Engineer: The target is the tRNA threonylcarbamoyladenosine biosynthesis protein TsaE from Flavobacteriales.

Target sequence: MYSYKAHTVDDLIKPAKKIVSLINDHSIFTFKGDMGSGKTTLIGVVCKLLETEPASSPTYAIINSYKSTKIGDVFHFDCYRLNNQNEAIESGLDEIIYSGSPCFIEWADKIQNLLPNKFVEVKIEPHNTYRTITITL

Starting minibinder sequence: PNFDYEKILAEIVEESGGFPFLMRRAAARRHADVLAQSGDTKLAGEFARRIMDLVQEWIEKNQ

Structure prediction before any mutation:
């Protein structure tokens, strides 16, 4: 477990660097926090550190594909608007989840039955003037 | 079908030399093979989930 305090976006660089250091040993990263807590912002900092560029849109509206000059394919899932998990299963979403490429997943409870038991959880808790980022293996 | 996960994991370790990224690629290839042979997305997904958990457990024990 690793814990960080962030007052500004620049303070996200340290937890983002930790996430990048874990990519060799892990492919599935969930980002947990309320709407507006900073999940997408932190993923953006991670993607910047990986030197990513947008790739062709995948078939699924909830997945954004990127190409990293350092590690290849990177996928960002935003499951907020997913209505049911059977839709995801029938669509073959698990081929991306189990592709071996890093997957950064917001609102992962929506696809909990597709996830492996072992994944990295990134929790973001906002406070009045800062947020706490907790990375659990 | 009954998968021999211990044998499959041993094959993945051998192919990959134990390098985590290569292990995950080897697991992904087996996922694709199961899907192609069975035509069953749910069976292939359950296989992929199970083998990825075993691969991850191996990586953690053998760092």
């Amino acid at each position: 477990m690793y814990s960080y305090k962030a007052h500004t976006v620049d303070d996200l660089i340290k937890p983002a660097k930790k996430i990048v250091s874990l990519i060799n040993d892990h492919s599935i990263f969930t980002f947990k926090g309320d709407m507006g807590s900073g999940k997408t912002t932190l993923i953006g900092v991670v993607c910047k550190l990986l030197e990513t560029e947008p790739a062709s849109s995948p078939t699924y509206a909830i997945i954004n594909s990127y190409k990293s000059t350092k590690i290849g394919d990177v996928f960002h899932f935003d499951c907020y608007r997913l209505n049911n998990q059977n839709e995801a299963i029938e669509s073959g979403l698990d081929e991306i989840i189990y592709s071996g490429s890093p997957c950064f997943i917001e609102w992962a409870d929506k696809i909990q039955n597709l996830l492996p038991n072992k994944f990295v959880e990134v929790k973001i808790e906002p406070h009045n003037t800062y947020r706490t980022i907790t990375i659990t293996l | 079908p009954n998968f021999d996960y211990e044998k499959i994991l041993a094959e993945i370790v051998e192919e990959s030399g134990g390098f985590p990224f290569l292990m995950r690629r080897a697991a992904a290839r087996r996922h694709a093979d199961v899907l192609a042979q069975s035509g069953d997305t749910k069976l292939a997904g359950e296989f992929a989930r199970r083998i990825m958990d075993l691969v991850q457990e191996w990586i953690e024990k053998n760092q």

Analyst: Every structure here is a computed model of target and binder, and every outcome is a prediction, not a measurement.

Engineer: What happens with tyrosine in place of the binder's Glu57?

Analyst: The variant ranks far below its parent, the starting design. Glu57, on helix 3, rests against the target's Lys118, whereas with tyrosine the binder has no reliable placement. A bulky ring may fit poorly here, though that contact alone hardly explains so large a drop.

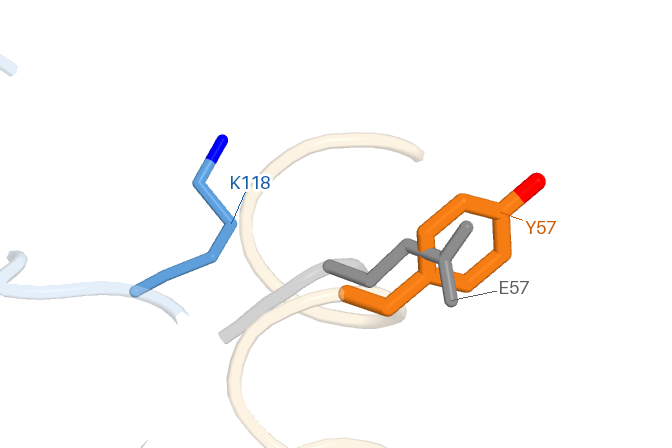
Tyrosine (orange) in place of Glu57 (gray), with the target's Lys118 in blue. The close-ups each come from a single predicted structure, whose polar contacts are dashed; the text counts only contacts that most of the models share.

Engineer: And aspartate in place of Arg24?

Analyst: The predicted effect is strongly negative. From helix 2, Arg24 hydrogen-bonds to the backbone of target Ile23, Asn24 and Gly100 and lies against Ser27 and Gly100. The variant has no dependable binding position, probably because aspartate is short and cannot donate hydrogen bonds to backbone carbonyls.

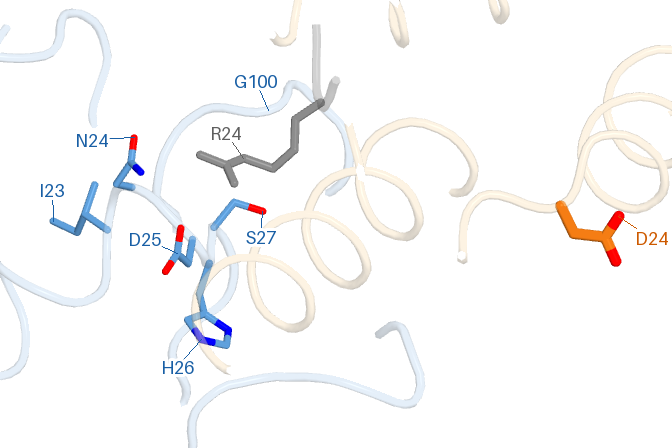
Aspartate in place of Arg24, overlaid on the parent's pose, with target Ile23 through Ser27 and Gly100.

Engineer: What about serine in place of Arg49?

Analyst: The modelled interaction gets much weaker. Arg49, on helix 3, lies along target Tyr98, Leu115 and Pro116. Serine is presumably too small to cover that surface, and the binder's placement becomes uncertain.

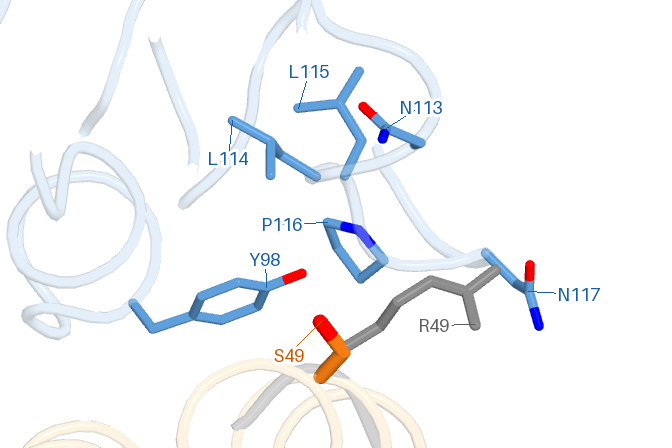
Serine in place of Arg49, overlaid on the parent's pose, with target Tyr98 and Asn113 through Asn117.

Engineer: How does glutamate in place of Asp53 fare?

Analyst: It is predicted to be highly deleterious. Asp53, on helix 3, sits against target Pro116 and Asn117, hydrogen-bonding to the Asn117 side chain and the backbone of Asn117 and Lys118. Glutamate keeps the charge yet gives no convincing complex, suggesting that its extra methylene spoils the fit to this loop.

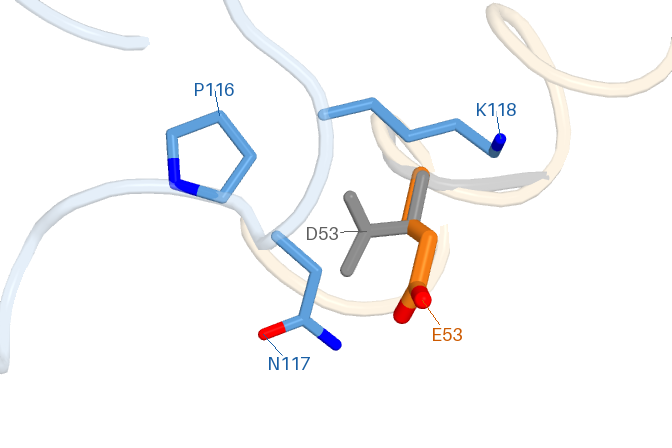
Glutamate in place of Asp53, overlaid on the parent's pose, with target Pro116, Asn117 and Lys118.

Engineer: Suppose we have tyrosine in place of Gly45 and lysine in place of Glu57?

Analyst: That variant ranks lower, with no well-defined binding position. On the parent's helix 3, Gly45 only grazes target Asp94, while Glu57 touches target Lys118. The ring could crowd the interface, or the lysines could repel each other, but the effects cannot be separated.

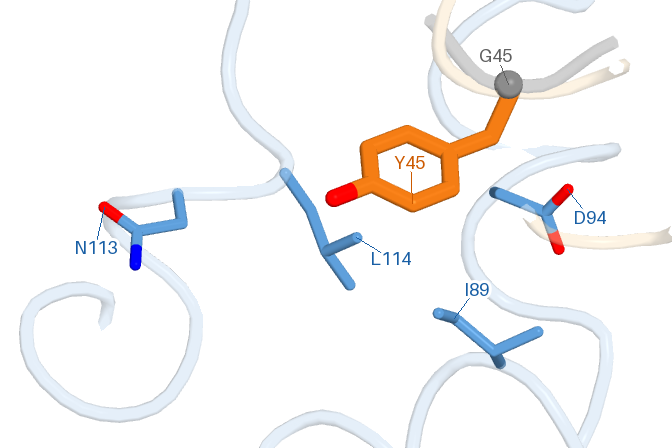
Tyrosine in place of Gly45, with target Ile89, Asp94, Asn113 and Leu114.

Engineer: What does phenylalanine in place of Met52 do?

Analyst: The modelled interaction gets much stronger. Met52, on helix 3, contacts target Tyr98; phenylalanine keeps that contact and also reaches target Ile28 and Pro116. Its broad, rigid ring seems to fill this hydrophobic patch better. This variant becomes the parent.

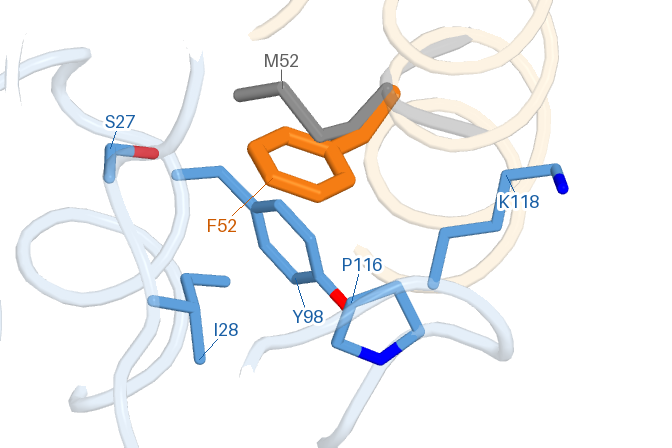
Phenylalanine in place of Met52, with target residues including Ile28, Tyr98 and Pro116.

Engineer: And lysine in place of Gln56?

Analyst: It ranks far lower. Gln56, on helix 3, hydrogen-bonds to the target's His26 and Asp25 backbone and leans on its Lys118. Lysine leaves the binder without a trustworthy placement, perhaps because it cannot accept hydrogen bonds and brings positive charge near Lys118.

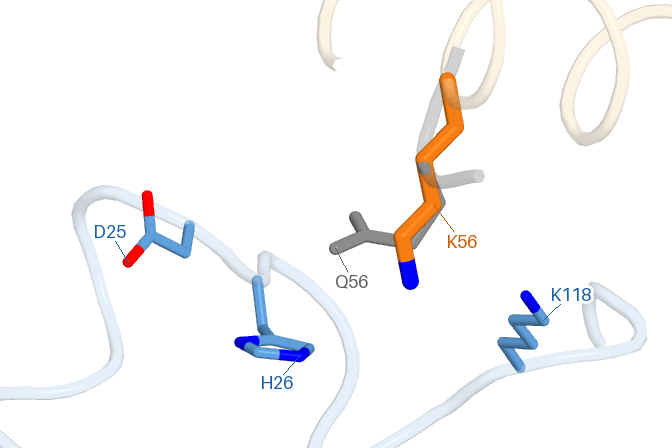
Lysine in place of Gln56, with target Asp25, His26 and Lys118.

Engineer: What about alanine in place of His31, with lysine in place of Asp53?

Analyst: The pair is predicted to be highly deleterious, and the docking becomes uncertain. Alanine removes the helix 2 ring that touches target Asp94 and Glu95, while lysine removes the carboxylate bonded to the target's Asn117 loop. Either loss could matter.

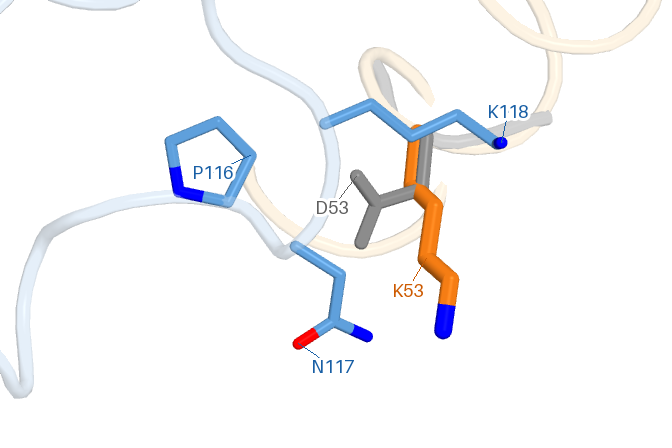
Lysine in place of Asp53, overlaid on the parent's pose, with target Pro116, Asn117 and Lys118.

Engineer: How about valine in place of Ala28 and glutamate in place of Gln56?

Analyst: The predicted effect is strongly negative, with no reliable complex. Ala28, on helix 2, sits against target Ser99, where a branched side chain may lack room. Glutamate, unlike Gln56, cannot donate a hydrogen bond to the backbone of target Asp25. Neither change can be singled out.

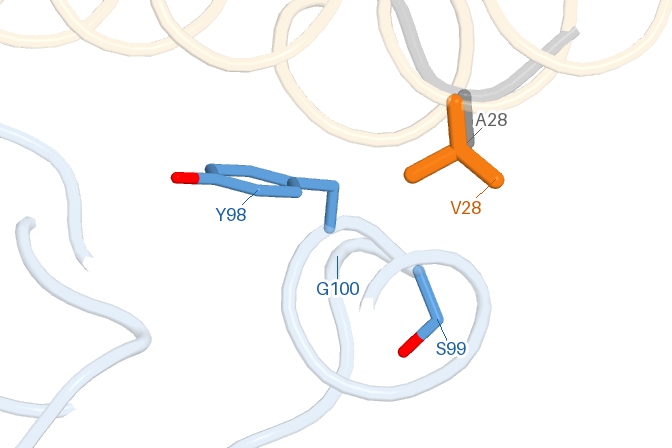
Valine in place of Ala28, overlaid on the parent's pose, with target Tyr98, Ser99 and Gly100.

Engineer: And asparagine in place of Asp53?

Analyst: It is predicted to be neutral. Asparagine still touches target Pro116 and Asn117 and bonds to the Asn117 backbone, but loses aspartate's other hydrogen bonds. The binder's Gln56 and Glu57 also lose contact with target Lys118. Possibly in compensation, binder Arg49 trades packing against target Leu115 for hydrogen bonds to that residue's backbone and to Asn117. Size and shape seem to matter more here than negative charge. The parent keeps Asp53.

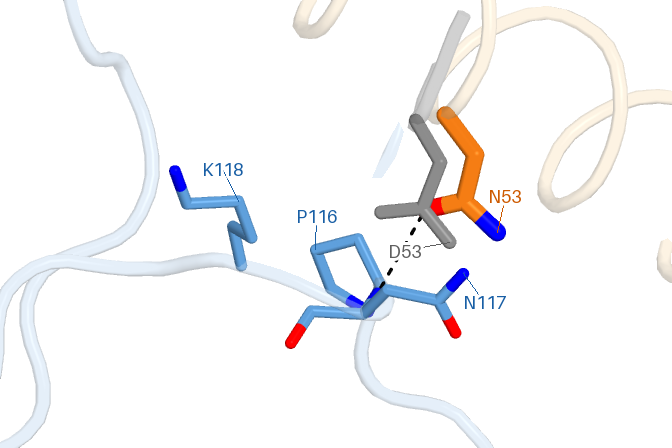
Asparagine in place of Asp53, with target Pro116, Asn117 and Lys118.

Engineer: What comes of histidine in place of Pro20 and serine in place of Ile59?

Analyst: The modelled interaction gets much weaker. Pro20, on helix 2, only brushes target Asn24 and Asp25, whereas histidine bonds to the Asn24 backbone and rests on Asp25. On helix 3, however, serine gives up Ile59's contact with Asp25, and Gln56 loses its hydrogen bond to target His26. Those losses may outweigh the gains, though either change could be responsible.

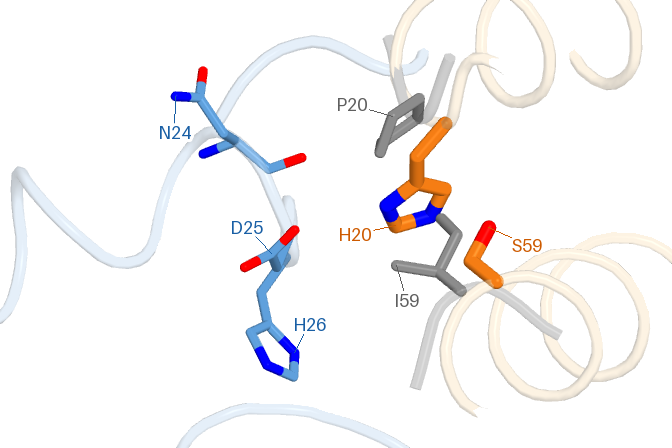
Histidine in place of Pro20 and serine in place of Ile59, with target Asn24, Asp25 and His26.

Engineer: What about leucine in place of Gly45?

Analyst: The predicted effect is positive. Glycine scarcely reaches the target, while leucine meets its Ile89 and Leu114. Binder Arg49 also shifts from packing against target Leu115 to bonding with its backbone. Leucine probably buries more nonpolar surface, and may steady helix 3 as well. It joins Phe52 in the parent.

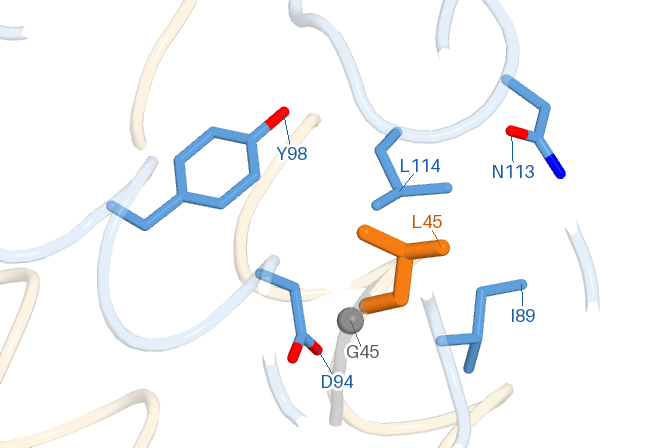
Leucine in place of Gly45, with target residues including Ile89, Asp94 and Leu114.

Engineer: And valine in place of Phe52?

Analyst: That ranks far lower. Valine still touches target Tyr98 and Pro116 but misses Ile28. Nearby, binder Leu45 picks up contact with Tyr98, while binder Arg49 leaves it and bonds to the backbone of target Asn113. Being hydrophobic is apparently not enough without the ring's size and reach.

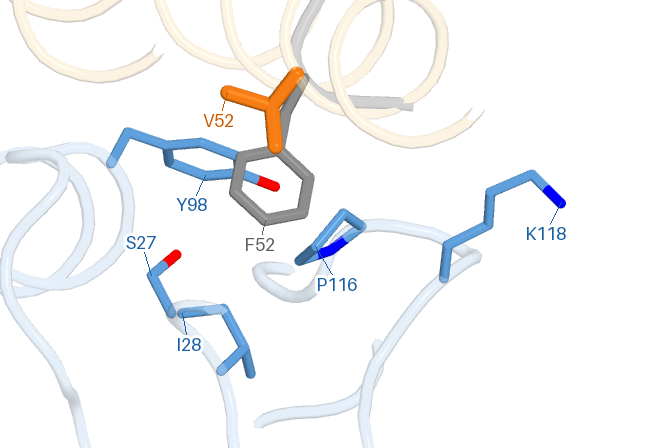
Valine in place of Phe52, with target residues including Ile28, Tyr98 and Pro116.

Engineer: How does serine in place of Arg49 do in this parent?

Analyst: It is predicted to be deleterious. Serine keeps contact with target Tyr98 but loses arginine's hydrogen bond to the Leu115 backbone, presumably for lack of length. The penalty is milder than before, perhaps because Phe52 and Leu45 now help hold the binder in position.

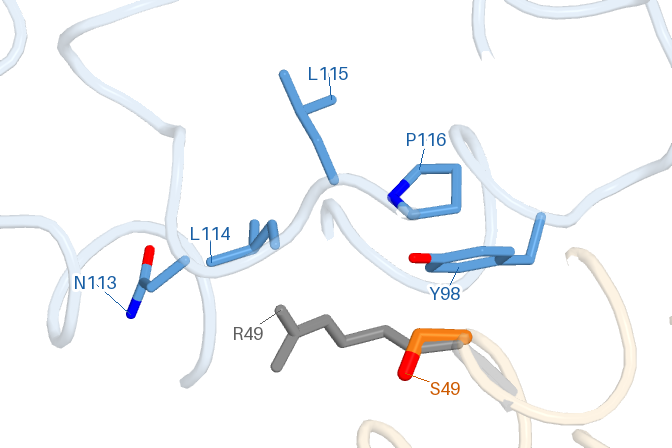
Serine in place of Arg49, with target Tyr98 and Asn113 through Pro116.

Engineer: What about lysine in place of both Asp53 and Gln56?

Analyst: The variant ranks far lower and has no settled placement. The original residues hydrogen-bond to the target's Asn117 loop and to its Asp25 and His26. Lysines probably disrupt both sets of bonds while adding positive charge beside target Lys118.

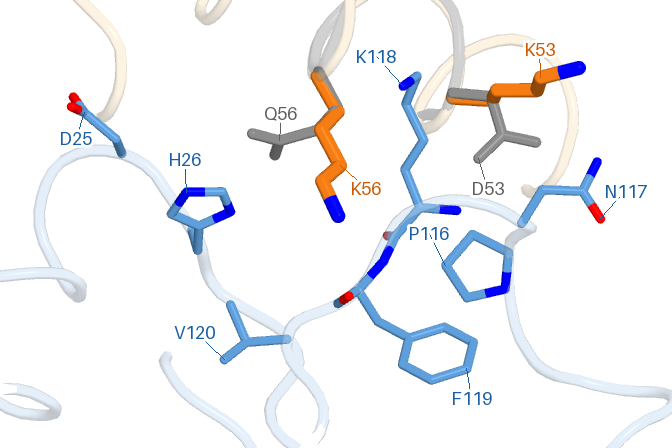
Lysines in place of Asp53 and Gln56, overlaid on the parent's pose, with target Asp25, His26 and Pro116 through Val120.

Engineer: And alanine in place of Lys7, with arginine in place of His31?

Analyst: Together they are predicted to be beneficial. Arginine keeps histidine's contacts with target Asp94 and Glu95 and adds a salt bridge to Asp94, although binder Phe52 loses touch with target Ile28 and Pro116. Position 7, on helix 1, has no persistent target contact either way. The salt bridge is the likelier explanation, but alanine could contribute indirectly. Both changes pass into the parent.

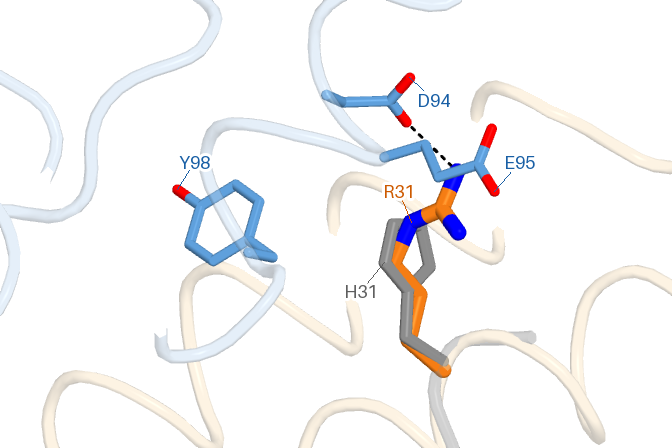
Arginine in place of His31, with target Asp94, Glu95 and Tyr98.

Engineer: What does lysine in place of Asp53 do on its own?

Analyst: The modelled interaction gets much weaker. Lysine merely skims target Asn117, and aspartate's hydrogen bonds disappear. Binder Leu45 shifts from target Ile89 to Tyr98, and binder Arg49 gains a bond to the backbone of target Asn113. A long, positive side chain seems unsuited to a site that offers hydrogen-bond donors at close range.

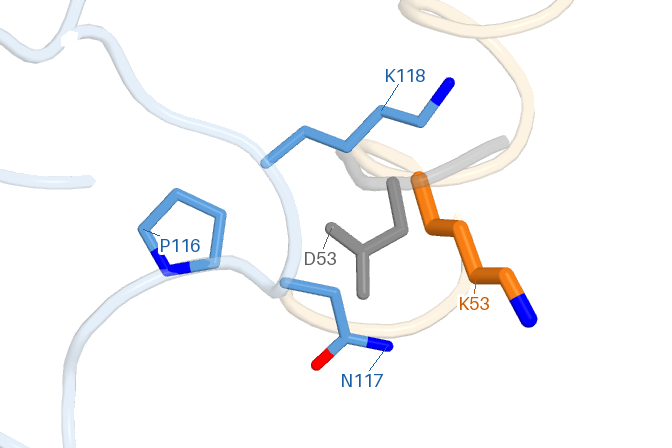
Lysine in place of Asp53, with target Pro116, Asn117 and Lys118.

Engineer: How about proline in place of Glu57?

Analyst: It ranks about level with the parent, which stays unchanged. Proline still touches target Lys118, binder Leu45 gains contact with target Asp94, and binder Phe52 regains target Ile28 and Pro116. Proline often strains a helix, yet appears tolerated here. Lost charge is therefore unlikely to explain tyrosine's earlier result by itself.

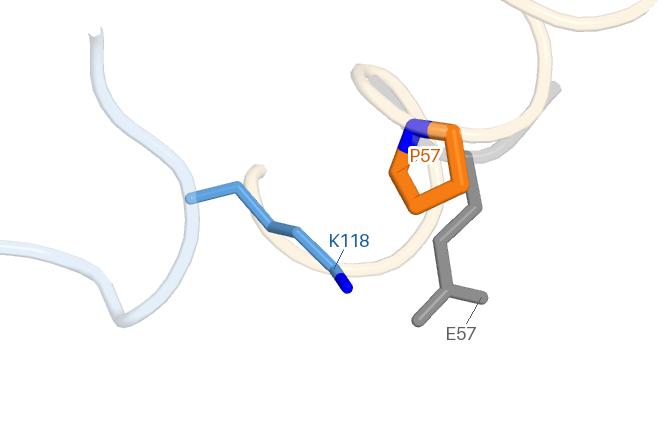
Proline in place of Glu57, with target Lys118.

Engineer: And tyrosine in place of Phe21, with aspartate in place of Arg31?

Analyst: The predicted effect is strongly negative. Phe21, on helix 2, rests on target Gly100, which tyrosine hardly reaches. Aspartate loses the salt bridge and the contacts with target Asp94 and Glu95, only grazing Tyr98. Binder Leu45 loses target Ile89, though Phe52 recovers target Ile28 and Pro116. Repulsion from the acidic patch is a plausible cause, but tyrosine may share the blame.

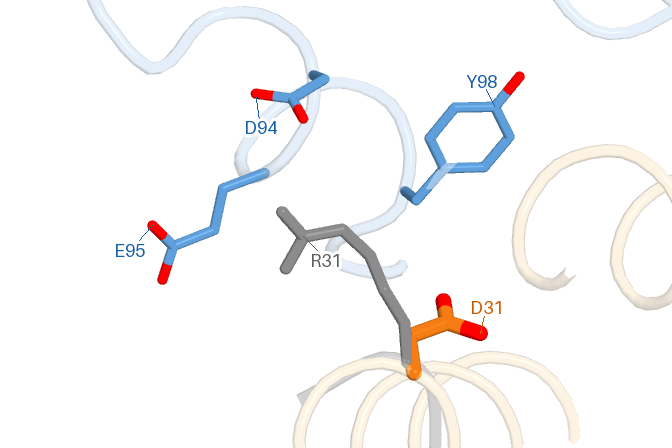
Aspartate in place of Arg31, with target Asp94, Glu95 and Tyr98.

Engineer: Which design ranks highest overall?

Analyst: The current parent, with alanine in place of Lys7, arginine in place of His31, leucine in place of Gly45 and phenylalanine in place of Met52. It ranks far above the start, and its interface is confidently predicted.

Final sequence: PNFDYEAILAEIVEESGGFPFLMRRAAARRRADVLAQSGDTKLALEFARRIFDLVQEWIEKNQ

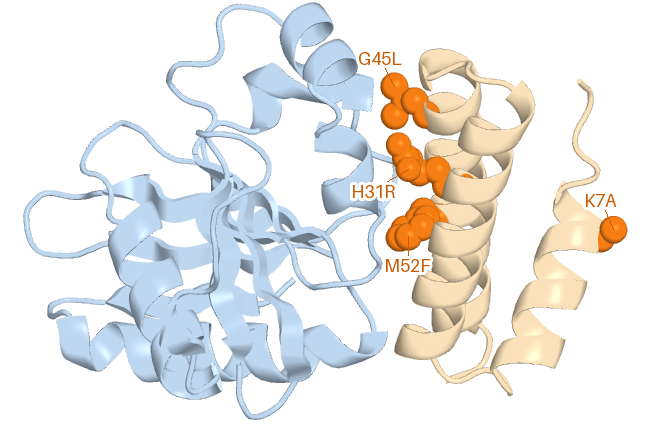
The final complex, with the target pale blue, the binder pale orange and side chains that differ from the start as orange spheres.

Engineer: What does this target want from a binder?

Analyst: The predictions favor substantial hydrophobic side chains on helix 3: phenylalanine at 52 against target Tyr98, and leucine at 45 against target Ile89 and Leu114.

Around these, they favor polar groups that reach the target's backbone: arginine at 24 for Ile23, Asn24 and Gly100, arginine at 49 for Leu115, aspartate or asparagine at 53 for Asn117, and glutamine at 56 for Asp25. Arginine at 31 appears to suit target Asp94, though that evidence comes from paired changes, as does the case for keeping the binder's Phe21, Ala28 and Ile59.

They disfavor shortening the side chains at binder positions 24, 49 and 52, lengthening the one at 53, lysine at 56, tyrosine at 57, and probably negative charge at 31.